The target was a PadR family transcriptional regulator from Acetobacter.

Target sequence: MAEPNLVQFRKGVLELCVLALLEHADAYGYEIANRLADAIDMGEGTIYPLMRRMQKEKVVVTYLVESPSGPPRKYYRLTEEGRQNLSRQKAAWTGFTRAVNAVLDAGQDGTS

Starting nanobody, numbered sequentially: QVQLVESGGGLVQAGGSLRLSCVVSGSVSTIIVMGWYRQAPGKQRELVAAIFGLGTIDYVDSVKGRFTISKDNAKKTVYLQMNSLKPEDTADYFCNLLLRGSEPYDVWGQGTQVTVSS

Co-folded model of the target and the binder:
């Protein structure tokens, strides 16, 4: 039985997490999926559709990289638009989490 | 400019071990892949071990369990530990970085010879 609240929290931050991973490194899809499965318990069935959307929205671009085993790997890189998107999402996340934590920690200020 | 200097090659008997080092110098942009390639006489160069963008490591099947790629970020060095060496491992070994630029590009070392005698 899934934990519905946890699943929704994860989905809400998934794009931010992908952007953050790609800020300092280009990476291929399986590597991104494994890192996020470890960090926030999200599976490949969620990650690959997101990556395809991000490519369509020109937030990332792709290229092929040689592999010592198996076929070439599709790497993802942030575009300039993707870097700007990451910056905006980081700022939004920081403000949002500060507000939520204030409420949770004894919640005297639930406002702007 | 990025420069790669390999060391640690040499002559070794079958079953022996060698540790290759690749020292990275210069201004290094984002590294996409750190790899070791080898090229035996008359053969095409092959990628034998790589560290990918988020740290995933992979090997060509013929060296799995015998070779270990690693890095030391503080020393800007990439290593290839080669154990249980076989005559078929005889080759020139090259360090390679795939770097980020407007398009991805490779930087190569000059290579270090590994010769495994029976």
């Amino acid at each position: 039985m899934a934990e519905p609240n946890l699943v929704q929290f994860r989905k809400g931050v998934l794009e931010l997490c992908v952007l953050a991973l790609l800020e300092h490194a280009d990476a291929y899809g399986y590597e991104i999926a494994n890192r996020l499965a470890d960090a926030i318990d999200m599976g490949e069935g969620t990650i690959y559709p997101l990556m395809r959307r991000m490519q369509k929205e020109k937030v990332v671009v792709t290229y092929l990289v040689e592999s010592p085993s198996g076929p070439p790997r599709k790497y993802y890189r942030l575009t300039e638009e993707g870097r700007q998107n990451l910056s905006r999402q980081k700022a939004a996340w920081t403000g949002f989490t500060r507000a939520v934590n204030a409420v949770l920690d004894a919640g005297q200020d639930g406002t702007s | 400019q990025v420069q790669l200097v390999e060391s640690g090659g040499g002559l070794v008997q079958a079953g022996g071990s060698l540790r290759l080092s690749c020292v990275v110098s210069g201004s290094v942009s984002t590294i996409i892949v750190m790899g070791w390639y080898r090229q035996a006489p008359g053969k095409q160069r092959e990628l034998v071990a790589a560290i990918f963008g988020l740290g995933t490591i992979d090997y060509v099947d013929s060296v799995k369990g015998r070779f270990t790629i690693s890095k030391d970020n503080a020393k800007k060095t990439v290593y290839l530990q080669m154990n249980s060496l076989k005559p078929e491992d005889t080759a020139d070994y090259f360090c390679n970085l795939l770097l980020r630029g407007s398009e991805p590009y490779d930087v190569w070392g000059q290579g270090t010879q590994v010769t495994v005698s029976s």

All structures and mutational effects were computed, and none was measured experimentally.

The first mutant was F52L/L54K/S102M. In the binder's CDR2, F52 lay against target Y28, P68, R73 and Y75, and L54 against target A27, E31 and I32; S102 in CDR3 only grazed target R77. Predicted affinity was far lower than for the starting design, which remained the incumbent. No reliable complex emerged. Losing an aromatic ring or putting a charge beside nonpolar target residues could have been responsible.

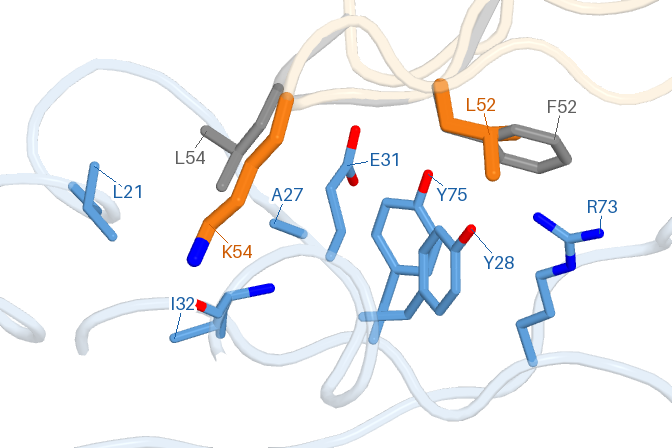
F52L and L54K overlaid on the starting pose near target Y28, E31, I32 and Y75, with old side chains gray, new ones orange and target residues blue. Here and below, any dashes link polar atoms that lie close in one sampled model; some don't hold up in repeat predictions, and the text doesn't count them.

T30I/I32V/Y59H altered CDR1 residue I32, which rested on target D26, Y63 and Y75, and two peripheral residues, T30 near target H24 and Y59 near target P68 and S69. This mutant ranked higher and became the incumbent. V32 kept both tyrosine contacts but lost D26, while I30 and H59 stayed marginal. These contacts did not explain the gain.

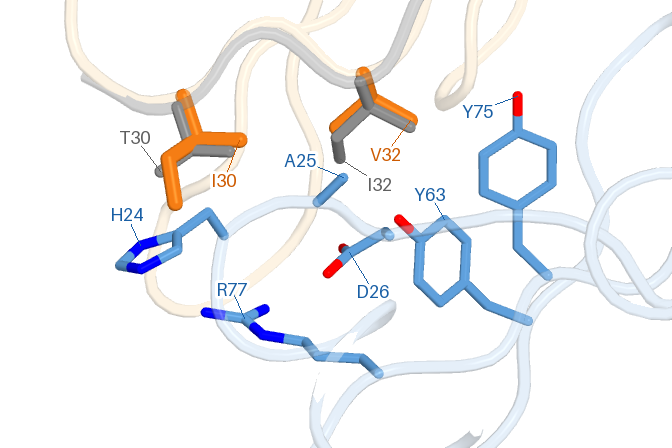
I32V and T30I beside target H24, D26, Y63 and Y75.

F52E/G101A replaced the ring lying among target Y28, P68, R73 and Y75, along with a CDR3 glycine whose backbone hydrogen-bonded to target R77. The result was a much poorer predicted binder, which could not be placed with confidence. Glutamate probably suited this largely aromatic patch badly despite the nearby arginine, although the alanine may also have strained CDR3.

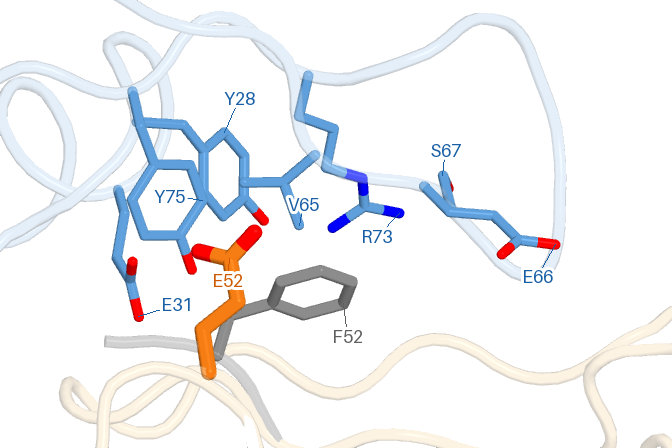
F52E overlaid on the earlier pose among target Y28, R73 and Y75.

In L54Y/R100Y/G101M, the original leucine contacted target A27, E31, I32 and R35. Binder R100 formed a salt bridge with target D26, and G101 bonded to target R77. The mutant ranked far below the incumbent, and its binding mode was uncertain. Tyrosine could not have preserved the salt bridge, and added bulk at the other sites may have compounded the loss.

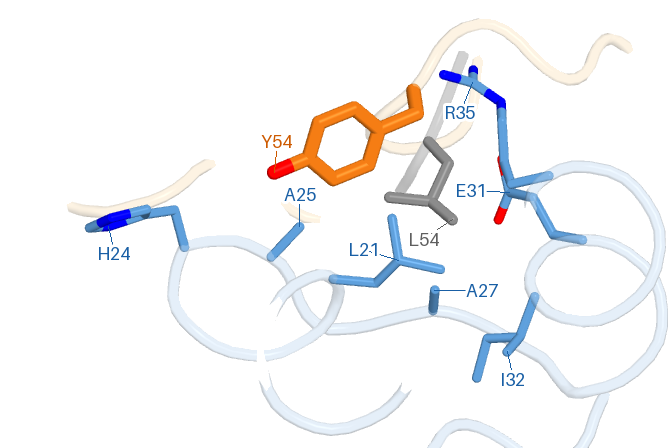
L54Y overlaid on the earlier pose near target A27, E31, I32 and R35.

V32M/G55A/H59Q changed the valine against target Y63 and Y75, a CDR2 glycine whose backbone bonded to target E31, and the peripheral histidine. Predicted affinity fell sharply, and no dependable pose was found. The CDR2 turn may have required backbone angles favored by glycine, or methionine may have been too long for its site.

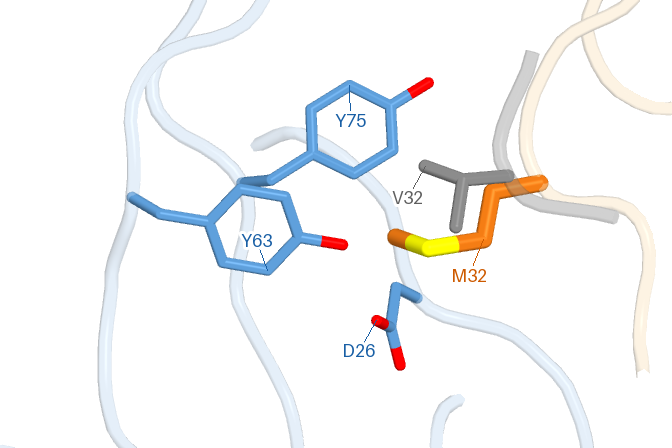
V32M overlaid on the earlier pose beside target D26, Y63 and Y75.

V33W/G55E involved a CDR1 valine that just reached target V65 and Y75, and again the glycine bonded to target E31. It ranked much lower, with no trustworthy contacts to inspect. A glutamate beside E31 would be expected to be repelled, and tryptophan may have crowded the interface.

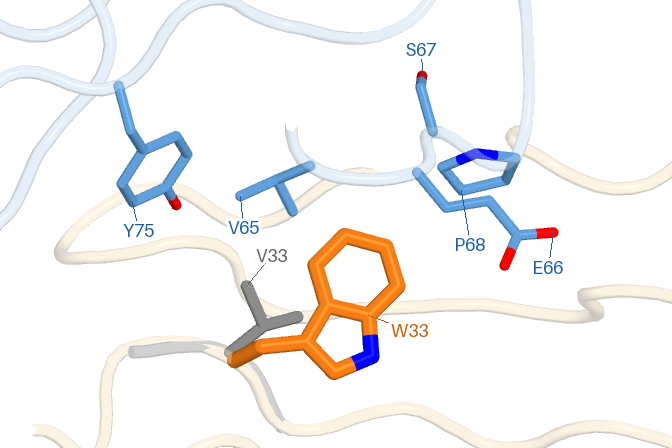
V33W overlaid on the earlier pose near target V65, E66 and Y75.

G55K/D58F/G101W replaced the glycines bonded to target E31 and R77, together with binder D58, which touched target P68, hydrogen-bonded to S69 and paired with R73. This was a far poorer predicted binder, without a well-defined pose. Any attraction between the lysine and E31 apparently failed to offset the loss of two glycines and a salt bridge.

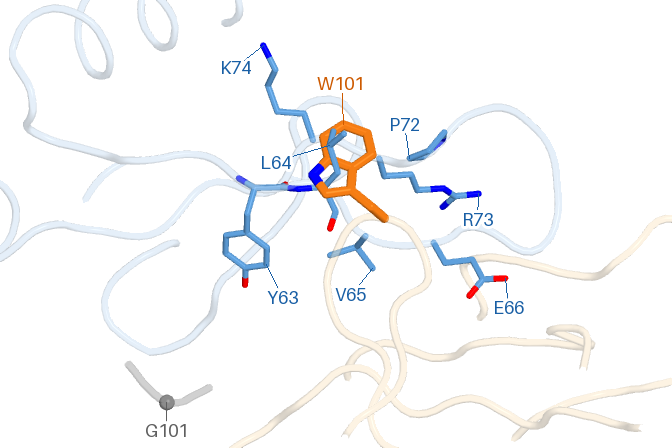
G101W overlaid on the earlier pose with target Y63, V65 and R73.

F52K/R100K placed lysines where the binder's phenylalanine met the target Y28/Y75 patch and its arginine paired with target D26. Predicted affinity was much lower, and the complex was not reliably modelled. Since R100K conserved the charge, loss of the ring seemed the likelier cause, though lysine also lacks arginine's reach and hydrogen-bonding geometry.

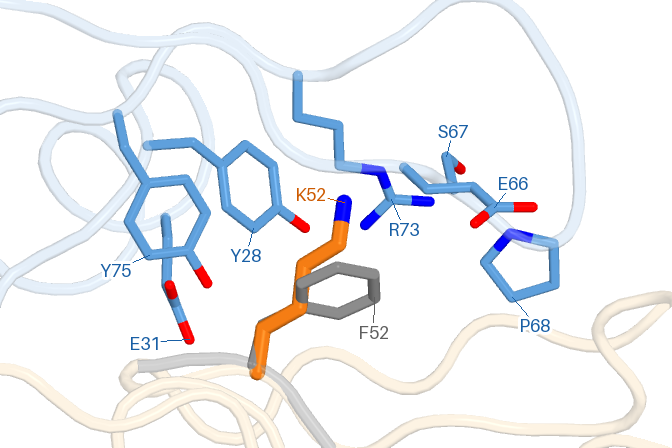
F52K overlaid on the earlier pose among target Y28, P68, R73 and Y75.

V32I/G55Y/R100K affected the binder's contacts with target Y63 and Y75, E31, and D26, respectively. The mutant fell far below the incumbent and had no convincing pose. Isoleucine 32 had been accommodated in the starting design, so suspicion fell mainly on the other two mutations.

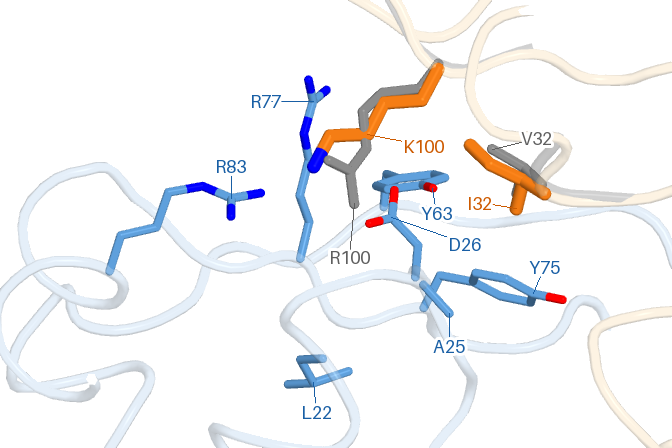
R100K and V32I overlaid on the earlier pose near target D26, Y63, Y75 and R77.

In M34T/S102P, the CDR1 methionine had no persistent target contact and the CDR3 serine only brushed target R77. Predicted affinity was higher, and both mutations were carried forward. Neither new residue made an appreciable new contact. Proline may have stiffened CDR3, or threonine may have adjusted the packing beneath CDR1.

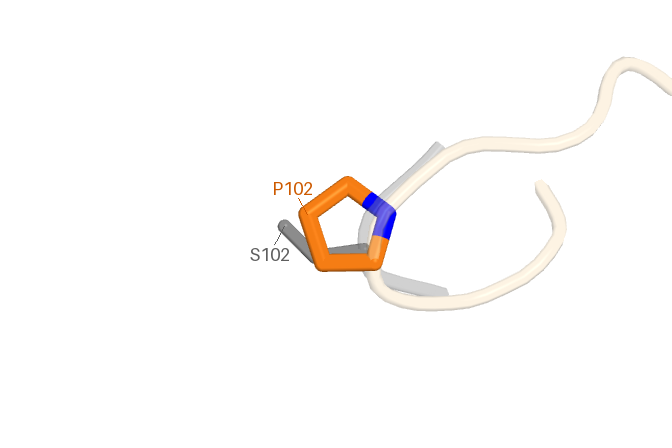
S102P, with no target residue close enough to be drawn.

F52Y/P104S modified the ring against target Y28, P68, R73 and Y75 and a CDR3 proline resting on target Y63. It ranked lower than the new incumbent. Y52 gained a hydrogen bond to the target E66 backbone and S104 one to target R77, but binder positions 50 and 52 both lost P68, and position 104 lost Y63. The added polar bonds apparently did not repay the lost nonpolar packing.

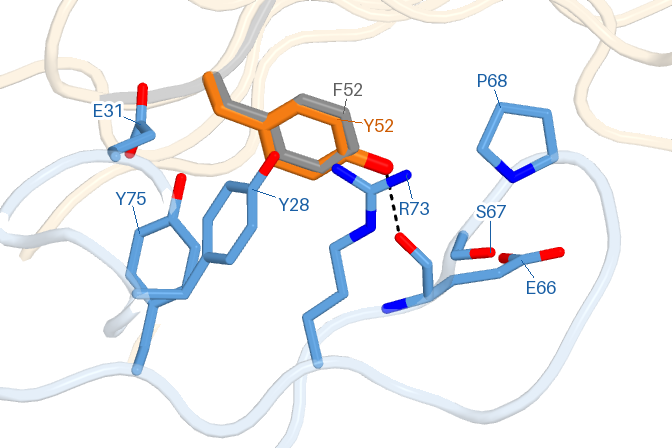
F52Y among target Y28, E66, P68, R73 and Y75.

I30Q/G53L/T56I changed one residue at the rim, near target H24 and A25, and two in CDR2. The G53 backbone bonded to target E31 and Y75, while T56 touched target Y28 and held E31 through both backbone and hydroxyl. A much poorer predicted binder resulted, with its placement unresolved. Leucine may have distorted the closely fitted loop, and isoleucine lacked the hydroxyl.

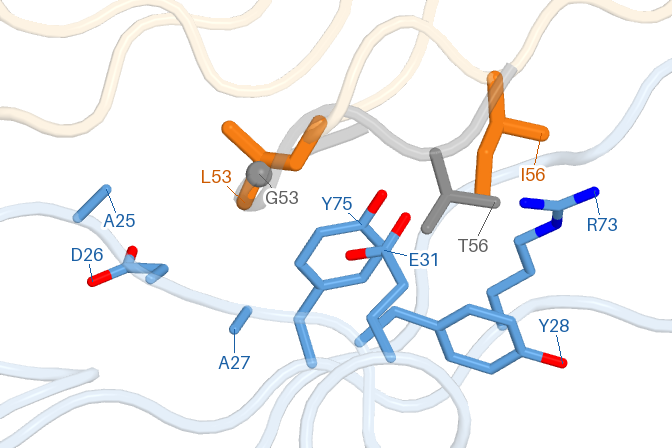
G53L and T56I near target Y28, E31 and Y75.

L54Q/D58L exchanged the leucine lying on target A27, E31, I32 and R35 and the aspartate bonded to target S69 and R73. Predicted affinity dropped steeply, leaving no credible pose. Both mutations plausibly mismatched their surroundings, one making a packing residue polar and the other removing a charge partner.

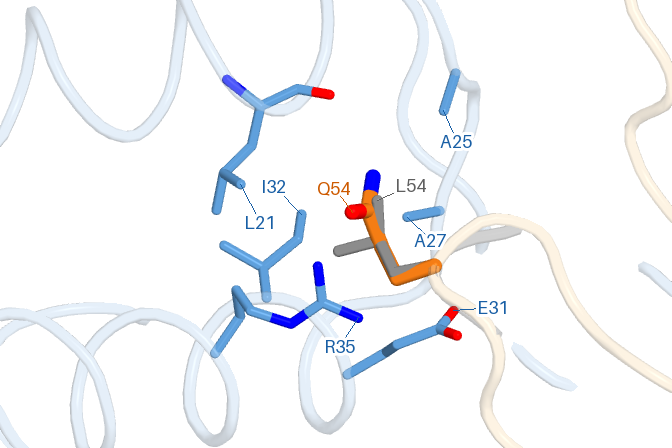
L54Q overlaid on the earlier pose near target A27, E31, I32 and R35.

L98H/R100L altered two CDR3 residues, the leucine against target V65 and the arginine paired with target D26. The mutant ranked far lower and yielded no reliable structure. Binder R100 had sat near the like charges of target R77 and R83, but any relief of that repulsion was apparently outweighed by losing the salt bridge, the leucine contact or both.

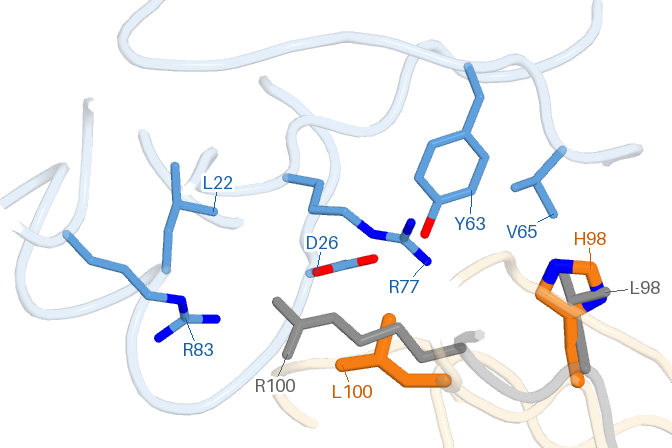
R100L and L98H with target D26, V65, R77 and R83.

V33F/D106H replaced the valine that skimmed target V65 and Y75 and a CDR3 aspartate with no lasting target contact. This better predicted binder became the incumbent. F33 packed against V65, while H106 still made no steady contact. Binder I30, V32 and F52 gained packing on target H24, D26 and S67, respectively, whereas V32 and Y37 lost theirs on target Y63 and E66. Phenylalanine probably filled space that valine left open, although an effect of removing the negative charge could not be excluded.

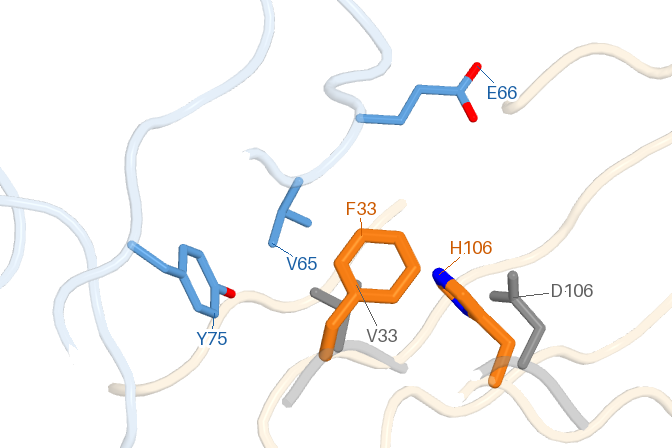
V33F and D106H with target V65, E66 and Y75.

T56N/R100A changed the threonine bonded to target E31 and the arginine that, besides pairing with target D26, now reached the backbone of target L22 and E23. Predicted affinity was far lower. N56 retained the backbone bond to E31 but not the side-chain bond, A100 scarcely reached the target, and binder L54 lost its packing on target R35. The missing polar interactions at both sites were the likely cause.

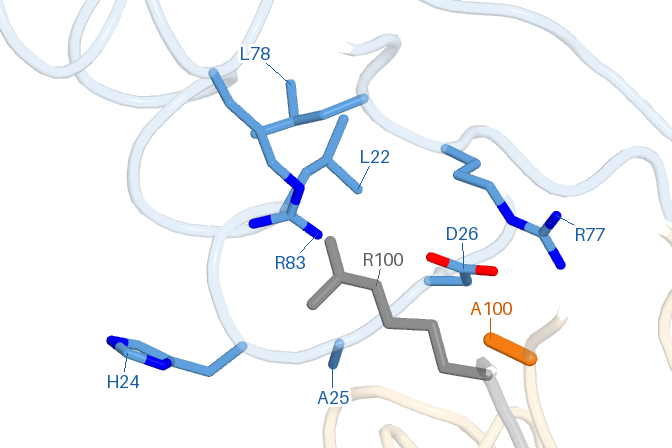
R100A near target L22, D26, R77 and R83.

V32L/T56I replaced the valine against target D26 and Y75 and the threonine whose hydroxyl bonded to target E31. It ranked far below the incumbent. Both positions kept their backbone hydrogen bonds, but L32 no longer packed on Y75, and I56 lost the side-chain bond to E31 while gaining contact with target Y30. Binder L54 again lost its packing on target R35. The parallel with T56N suggested that the hydroxyl mattered, although neither mutation was tested alone.

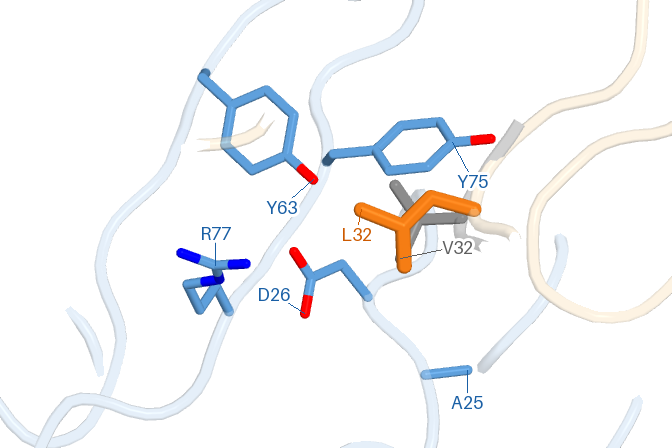
V32L beside target D26, Y63 and Y75.

The best design overall carried T30I/I32V/V33F/M34T/Y59H/S102P/D106H. It ranked far higher than the starting nanobody and had a confidently predicted interface.

Final sequence: QVQLVESGGGLVQAGGSLRLSCVVSGSVSIIVFTGWYRQAPGKQRELVAAIFGLGTIDHVDSVKGRFTISKDNAKKTVYLQMNSLKPEDTADYFCNLLLRGPEPYHVWGQGTQVTVSS

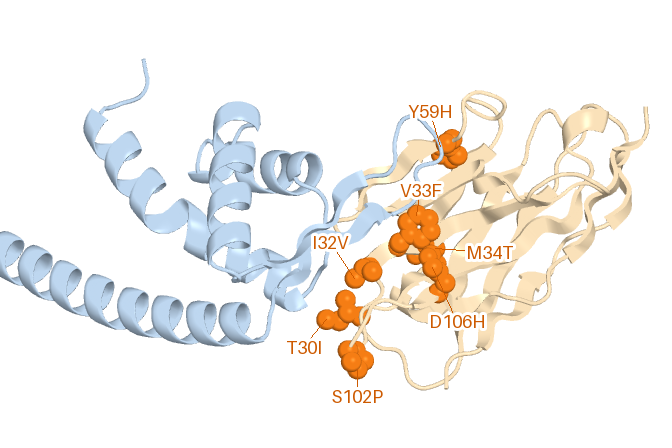
The final complex, with the target pale blue, the binder pale orange and side chains that differ from the start as orange spheres.

The predictions favored a binder anchored by CDR2: phenylalanine at 52 against target Y28, P68, R73 and Y75, leucine at 54 against the helix bearing target E31, I32 and R35, and aspartate at 58 opposite target R73. Glycines at 53 and 55 and threonine at 56 supplied hydrogen bonds to target Y75 and E31. In CDR3, the preferred residues were arginine at 100 for target D26, glycine at 101 beside target R77 and proline at 104 on target Y63. Framework Y37 and L47, never mutated, met the target's E66–P68 loop.

Gains came around this core, in mutants that included a compact valine at 32, phenylalanine at 33 against target V65 and proline at 102. The predictions disfavored charged or polar replacements for the nonpolar anchors, side chains on the interface glycines, and loss of the T56 hydroxyl or either salt bridge. Because every mutant combined mutations, these preferences for individual positions remained inferences.